# Side-chain requirements for a nanobody against a YdhG-like protein

The site considered here, on a YdhG-like domain-containing protein from unclassified Bacteroidota, posed a problem of mixed chemistry. Its strands displayed aromatic and other nonpolar groups, while the adjoining loops mingled these with lysines and amides. A nanobody had to cover greasy surface without leaving buried polar groups short of partners.

Target sequence: MLGKYNHVDEYMQHLPSWMQPVFNQVRMLLLTFPEVTEKIRYNTPFYDCNGKMMIYFTVFQKTKLVLGFCNGYLLTDDVGILLHNQKQKYIRHWEFMHGAFIQDELLVQYIQQAINVSIHLQQTKHERKTR

Starting nanobody: QVQLQESGGGLVQPGGSLRLSCAASGTIYMGPYMGWYRQAPGKERELVASILLPGDISYAESVEGRFTISRDNVKNTLYLQMNSLKPEDTAMYYCRDESYDSWGQGTQVTVSS

Predicted starting complex, target first:
Amino acid sequence: MLGKYNHVDEYMQHLPSWMQPVFNQVRMLLLTFPEVTEKIRYNTPFYDCNGKMMIYFTVFQKTKLVLGFCNGYLLTDDVGILLHNQKQKYIRHWEFMHGAFIQDELLVQYIQQAINVSIHLQQTKHERKTR
Amino acid sequence: QVQLQESGGGLVQPGGSLRLSCAASGTIYMGPYMGWYRQAPGKERELVASILLPGDISYAESVEGRFTISRDNVKNTLYLQMNSLKPEDTAMYYCRDESYDSWGQGTQVTVSS
Repeated sequence: MLGKYNHVDEYMQHLPSWMQPVFNQVRMLLLTFPEVTEKIRYNTPFYDCNGKMMIYFTVFQKTKLVLGFCNGYLLTDDVGILLHNQKQKYIRHWEFMHGAFIQDELLVQYIQQAINVSIHLQQTKHERKTR
Repeated sequence: QVQLQESGGGLVQPGGSLRLSCAASGTIYMGPYMGWYRQAPGKERELVASILLPGDISYAESVEGRFTISRDNVKNTLYLQMNSLKPEDTAMYYCRDESYDSWGQGTQVTVSS
């Protein structure tokens, strides 16, 4: 049931039960970064970097918990974890299926990369507007 | 359960324009990944346009430059602006919430001289 969620905890409680521990583990890693703020956008949890959209959760096909990287096209993905279909220009997905093992160190590396990209894009945009 | 309802279809001459709308009913909100599909008689349903968040938009090659997908998050409504319509665009048009695998009932678009 997809009602309007005012808090991320509400969203999590409506996930399939197997997704809840995966969601909580990833969420806790995201929130260890001081640049990251959590809020609801498009009725889903978003993790902004200094006020700009960076990472979000969603559910895909009711069988996958998805971590979306808004600027995923700019991330280096040597291990090939980020998924891309031909129709997505910018966003890349890290999908978690039932029974997924989460490698915290790898996930932290991707989150840090996303933060660095977001900061770089924000700085470059500011400089071009002749400050 | 997301209930989606399309509207804005109709009969139009070649070269004309239509704007389709897709509204989620009740207290249900559209997810971050939405799409428009179409199905002509005797053909398979095909993706026409998709929007993943406001910034990641794509189109089928046959409609690029003529159709524009957009969404209004305040009204919780998805749109498809269709310009320069051709007889080949005649189809039943469906909106879909890709994240929750929900479909609308469809709205008919007929382009004939």

All structures and binding effects described here were predicted by computation, and none was measured. Residues are numbered sequentially along each chain, and every mutation was made in the nanobody. Each candidate was built from, and compared with, the best design so far.

1. With P32L/L52Y, computed binding went up, and both mutations were kept. In CDR1, proline had touched only target T44, whereas leucine also reached Y42 and Y56. In CDR2, the new tyrosine retained target Q88 and exchanged I91 for K87. Binder Y33 gained a hydrogen bond to target Y56, while binder S99 lost one to target T58. Fuller coverage of the aromatic surface may have helped, but the two mutations could not be credited separately.

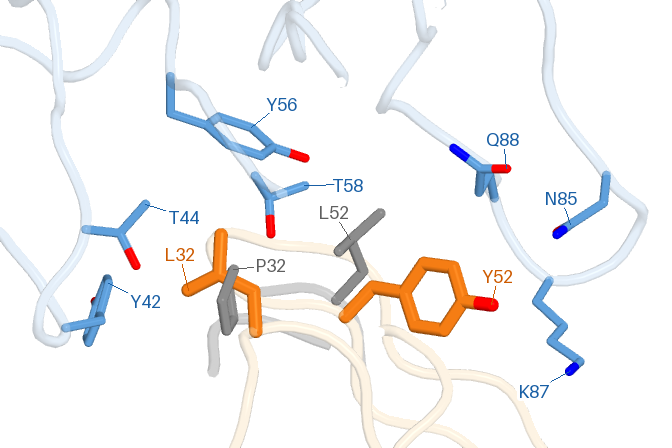
P32L/L52Y beside target Y42, T44, Y56, K87 and Q88, with old side chains in gray, new ones in orange and target residues in blue. Only one of the repeated predictions is pictured each time, with dashes for its possible hydrogen bonds; the discussion ignores those that don't recur across predictions.

2. Y29S/L32A was predicted to destabilize the complex severely. In CDR1, Y29 had rested against target K4 and N43, with a backbone hydrogen bond to L2, and binder L32 had covered target Y42, T44 and Y56. The candidate could not be placed reliably, so a loss of packing by the smaller side chains remained only an inference.

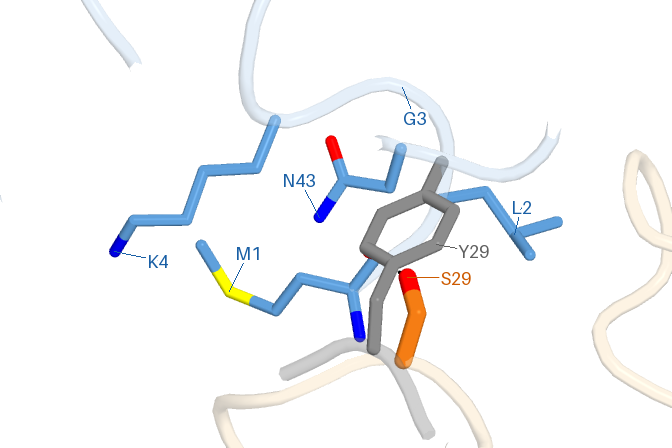
Y29S with target L2, K4 and N43.

3. Computed binding went down with I28L. The CDR1 isoleucine had lain against target L2, but leucine only grazed G3. Since the two side chains are isomers, the position of the branch probably mattered more than size.

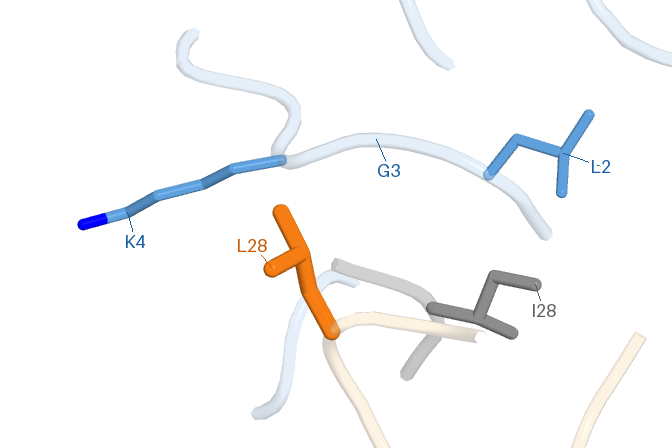
I28L near target L2, G3 and K4.

4. G55I was predicted to stabilize the complex and was carried forward. The CDR2 glycine had scarcely reached target Y90 and I91, while isoleucine settled against both, and against M53 and C70. Binder P54 also gained contact with target Y42. The added hydrocarbon apparently covered a nonpolar patch that glycine had left open.

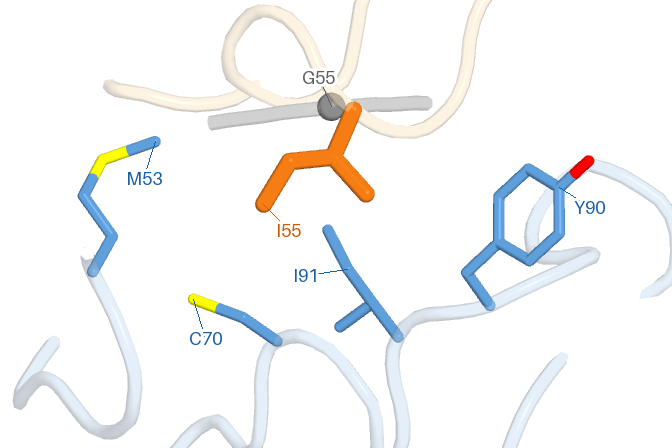
G55I with target M53, C70, Y90 and I91.

5. Y29S/M30S/S58D raised computed binding and became the best design so far. Y29 had contacted target L2 and N43; serine instead formed a hydrogen bond to target Y11 and lay against T58 and V59. Elsewhere in CDR1, T27 gained a hydrogen bond to target K62, and I28 met target Y11. Binder position 30 had no persistent contact before or after, and position 58 in CDR2 remained marginal. A reseating of CDR1 plausibly explained the gain, although no mutation was isolated. The acceptance of serine here cast suspicion on L32A in candidate 2, albeit in a different background.

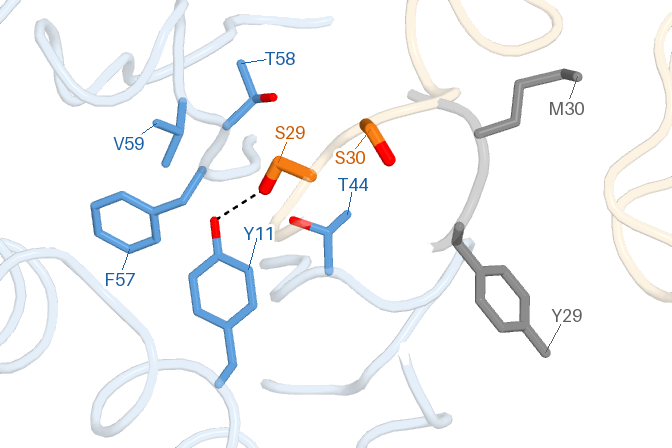
Y29S and M30S, with the old binder laid onto the new pose, near target Y11, T58 and V59.

6. The reversion Y52L lowered computed binding. Tyrosine had hydrogen-bonded to target N85 and lain along K87 and Q88, whereas leucine touched Q88 and I91 and had no hydroxyl to offer. Binder Y33 also lost target Y56 and F60, bonding to N85 instead. Y52 therefore seemed both to engage the polar loop and to support Y33.

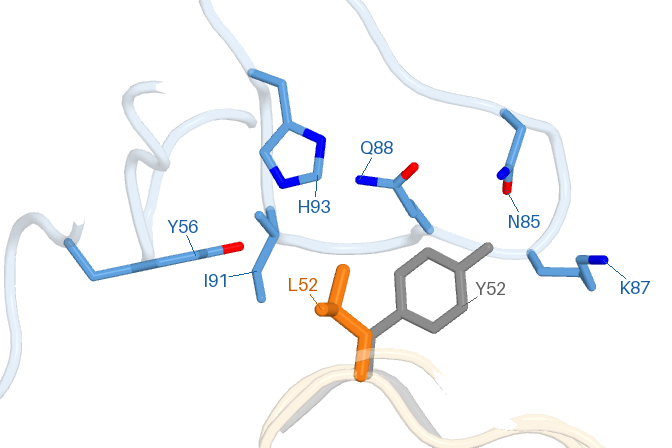
Y52L with target N85, K87, Q88 and I91.

7. With Y33F/R96Y/Y100M, computed binding fell sharply. Y33 in CDR1 had hydrogen-bonded to target Y56 and H93 while touching both rings and F60. In CDR3, Y100 had engaged target Q61, and R96 had sat near the like charge of target K87. The pose shifted, and none of the replacements held a steady contact. Any relief of repulsion was apparently outweighed, though the cost could not be assigned to one mutation.

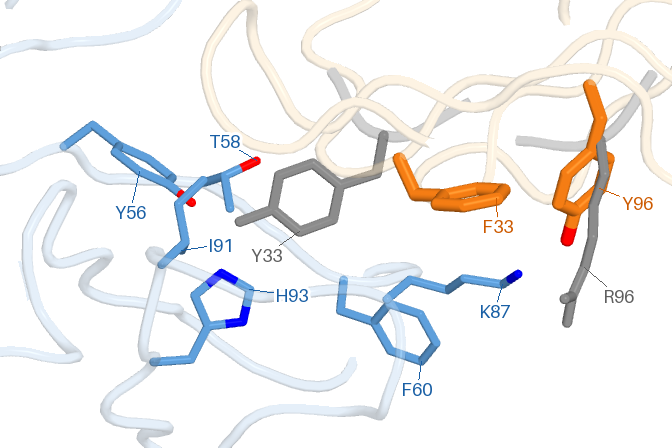
Y33F and R96Y with target Y56, F60, K87 and H93.

8. L32Y was predicted to destabilize the complex greatly. Leucine had fitted against target Y42 and T44, but the tyrosine variant gave no trustworthy binding arrangement. The ring may have been too large for this space, although no new contacts were available to test that reading.

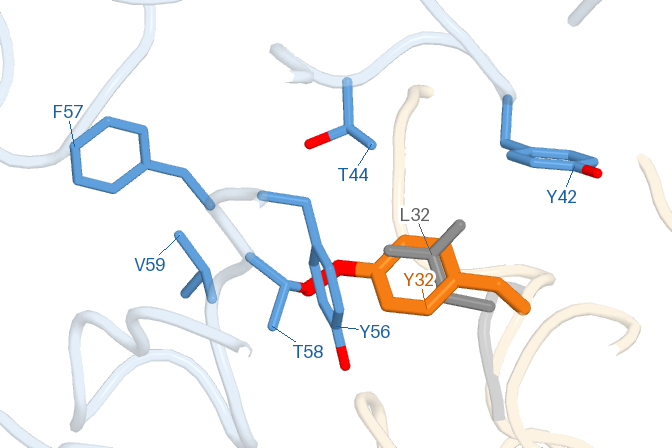
L32Y beside target Y42, T44 and Y56.

9. L53F sent computed binding far down. The CDR2 leucine had nestled among target Y42, F46 and Y56, of which phenylalanine retained only Y42. Binder T27 also parted from target K62. This aromatic cluster seemed to accommodate a branched aliphatic group better than another rigid ring.

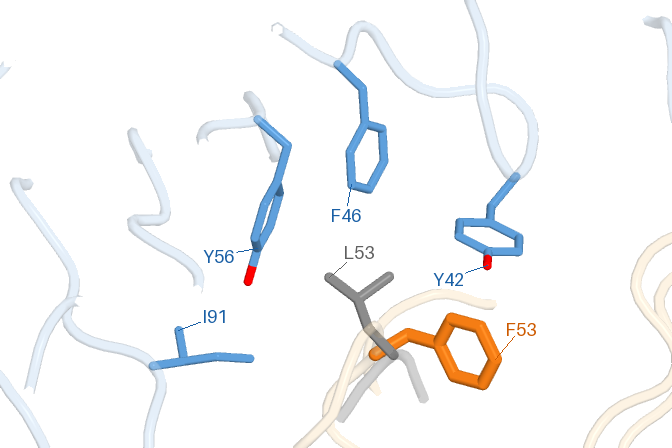
L53F with target Y42, F46, Y56 and I91.

10. Strong destabilization was predicted for S29Q/S99Y/Y100W. Glutamine preserved the hydrogen bond to target Y11 but lost serine's contacts with T58 and V59. In CDR3, Y99 spread from target F60 onto those same residues, and W100 still touched target Q61, but the backbone hydrogen bonds to Q61 disappeared. The added bulk may collectively have displaced the loops.

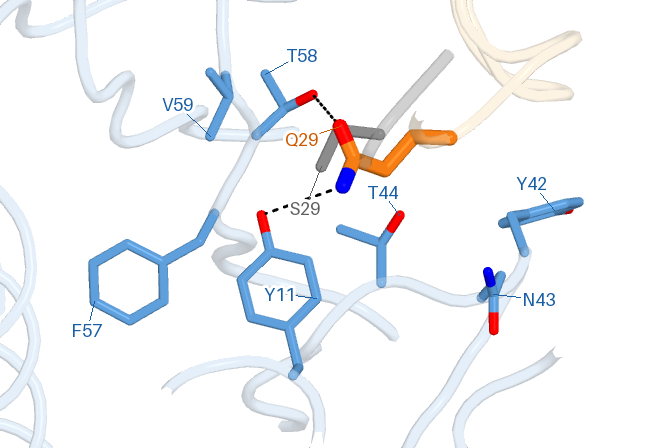
S29Q near target Y11, T58 and V59.

11. Computed binding dropped steeply with L32F. Phenylalanine kept leucine's contacts with target Y42 and T44 and added F46, Y56 and T58. However, binder T27 lost target K62, and binder I28 lost target L15. Together with L32Y, this suggested that a ring here disturbed the seating of CDR1, however extensive its own contacts.

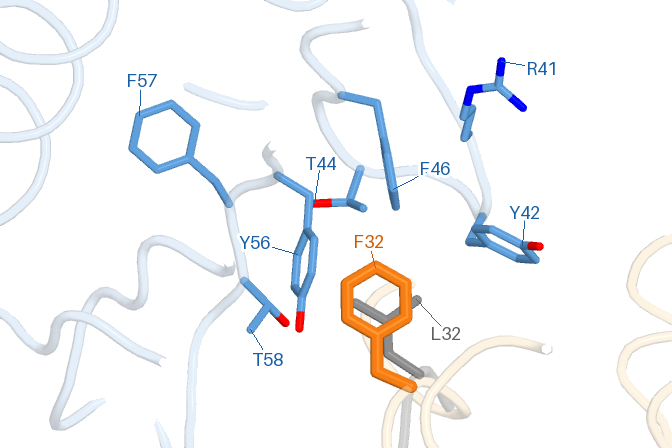
L32F with target Y42, T44, F46, Y56 and T58.

12. Y33R was predicted to be highly destabilizing. Arginine gave up tyrosine's interactions with target Y56, F60 and H93 for a hydrogen bond to Q88, and the nanobody shifted. A flexible cation was probably a poor substitute for a ring that combined aromatic packing with hydrogen bonding.

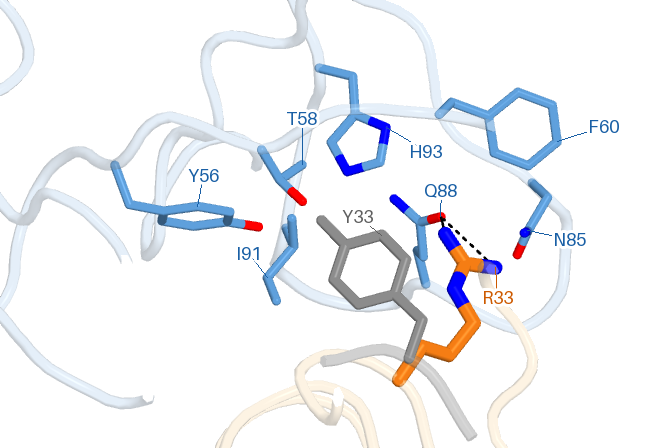
Y33R with target Y56, F60, Q88 and H93.

13. For Y100E, computed binding went down. Tyrosine had leaned on target Q61 and made a backbone hydrogen bond to it, while glutamate found no lasting partner. The pose moved, separating CDR1 from target K62 and binder I28 from target Y11. The tyrosine may have helped to position the CDR3 backbone.

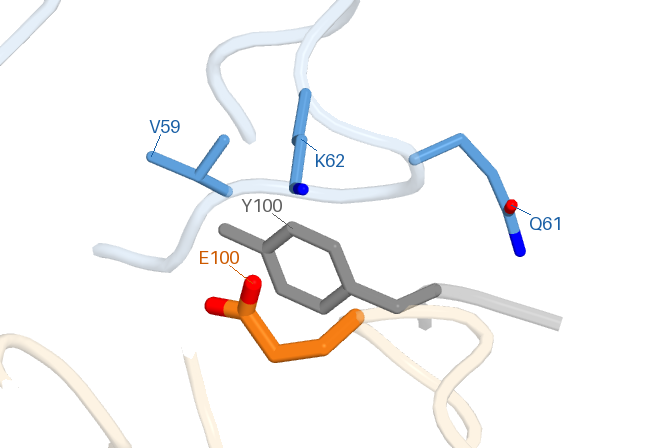
Y100E near target V59, Q61 and K62.

14. L32I/Y33F/Y100E was predicted to destabilize the complex. Isoleucine retained target Y42 but not T44, and glutamate again failed to hold target Q61. Phenylalanine, lacking the hydroxyl, lost the hydrogen bonds to target Y56 and H93 and merely brushed F60 and N85. The contacts did not explain why the penalty was milder than in candidate 7.

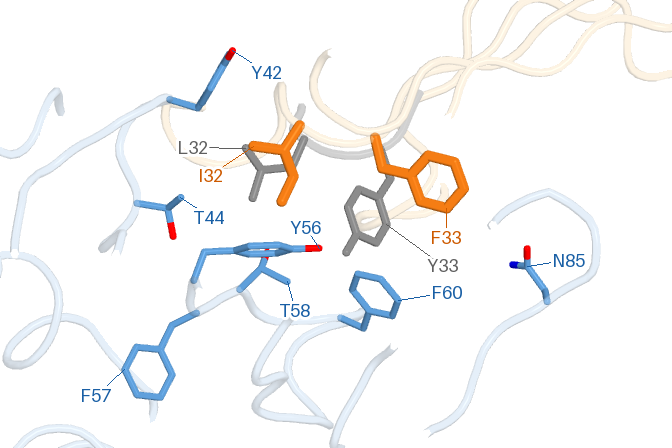
L32I and Y33F with target Y42, T44, Y56, F60 and N85.

15. I55P/D58N brought a large fall in computed binding. Proline kept target Y90 but surrendered M53, C70 and I91. Asparagine, replacing a peripheral aspartate, gained a hydrogen bond to the backbone of target K87. Lost nonpolar coverage, perhaps with strain from proline, was the likelier cause and agreed with candidate 4, but neither mutation was tested alone.

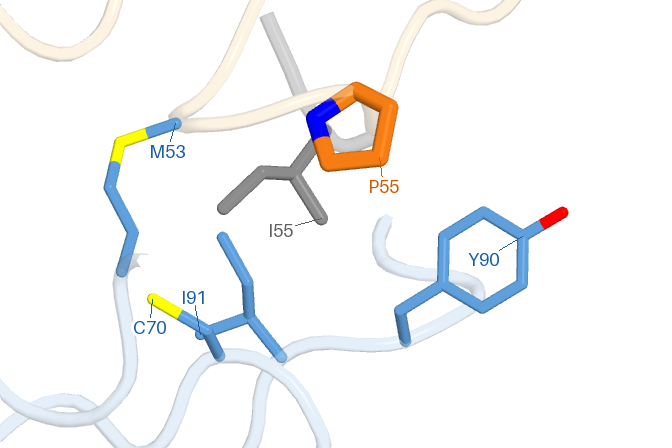
I55P with target M53, C70, Y90 and I91.

16. Y52I was predicted to destabilize the complex substantially. Like leucine, isoleucine touched target Q88 and I91, forfeited the hydrogen bond to N85, and left binder Y33 detached from target Y56. Binder L32 additionally lost target Y42. Branching next to the backbone might account for the greater penalty.

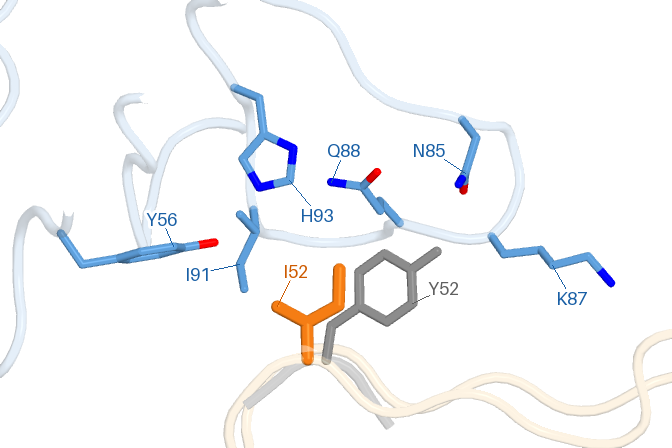
Y52I beside target Y56, N85, K87, Q88 and I91.

The best design overall was candidate 5, which carried Y29S/M30S/P32L/L52Y/G55I/S58D. Its computed binding was far above that of the starting nanobody, and its interface was predicted with confidence.

Final nanobody: QVQLQESGGGLVQPGGSLRLSCAASGTISSGLYMGWYRQAPGKERELVASIYLPIDIDYAESVEGRFTISRDNVKNTLYLQMNSLKPEDTAMYYCRDESYDSWGQGTQVTVSS

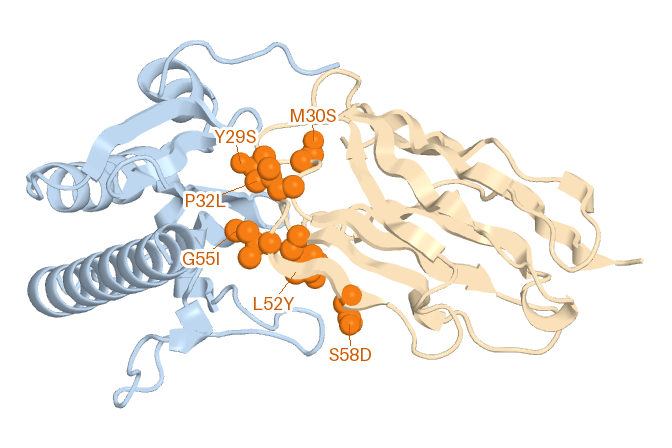
The whole final complex, with the target in pale blue, the binder in pale orange and side chains that differ from the start as orange spheres.

The predictions favored a binder that met the target's nonpolar surface with aliphatic side chains: leucine at 32 against target Y42 and T44, leucine at 53 among target Y42, F46 and Y56, and isoleucine at 55 over target M53, C70, Y90 and I91. Tyrosine was preferred where packing and hydrogen bonding coincided, at 33 facing target Y56, F60 and H93, and at 52 facing target N85, K87 and Q88.

Around this core, the favored design placed a small polar residue at 29 beside target Y11, and used S99 and Y100 for backbone hydrogen bonds with target Q61. Binder D56 bonded to the backbone of target K89, Y90 and I91, binder E98 formed a salt bridge with target K87, and binder T27 bonded to target K62. These last positions were never varied, although the T27 bond vanished in many candidates with weaker predicted binding. The predictions argued against aromatic rings at 32 or 53, aliphatic residues at 52, arginine at 33, glutamate at 100 and, in the earlier pose, leucine at 28. Less certainly, they also disfavored phenylalanine at 33, proline at 55 and enlarging 29, 99 and 100 together.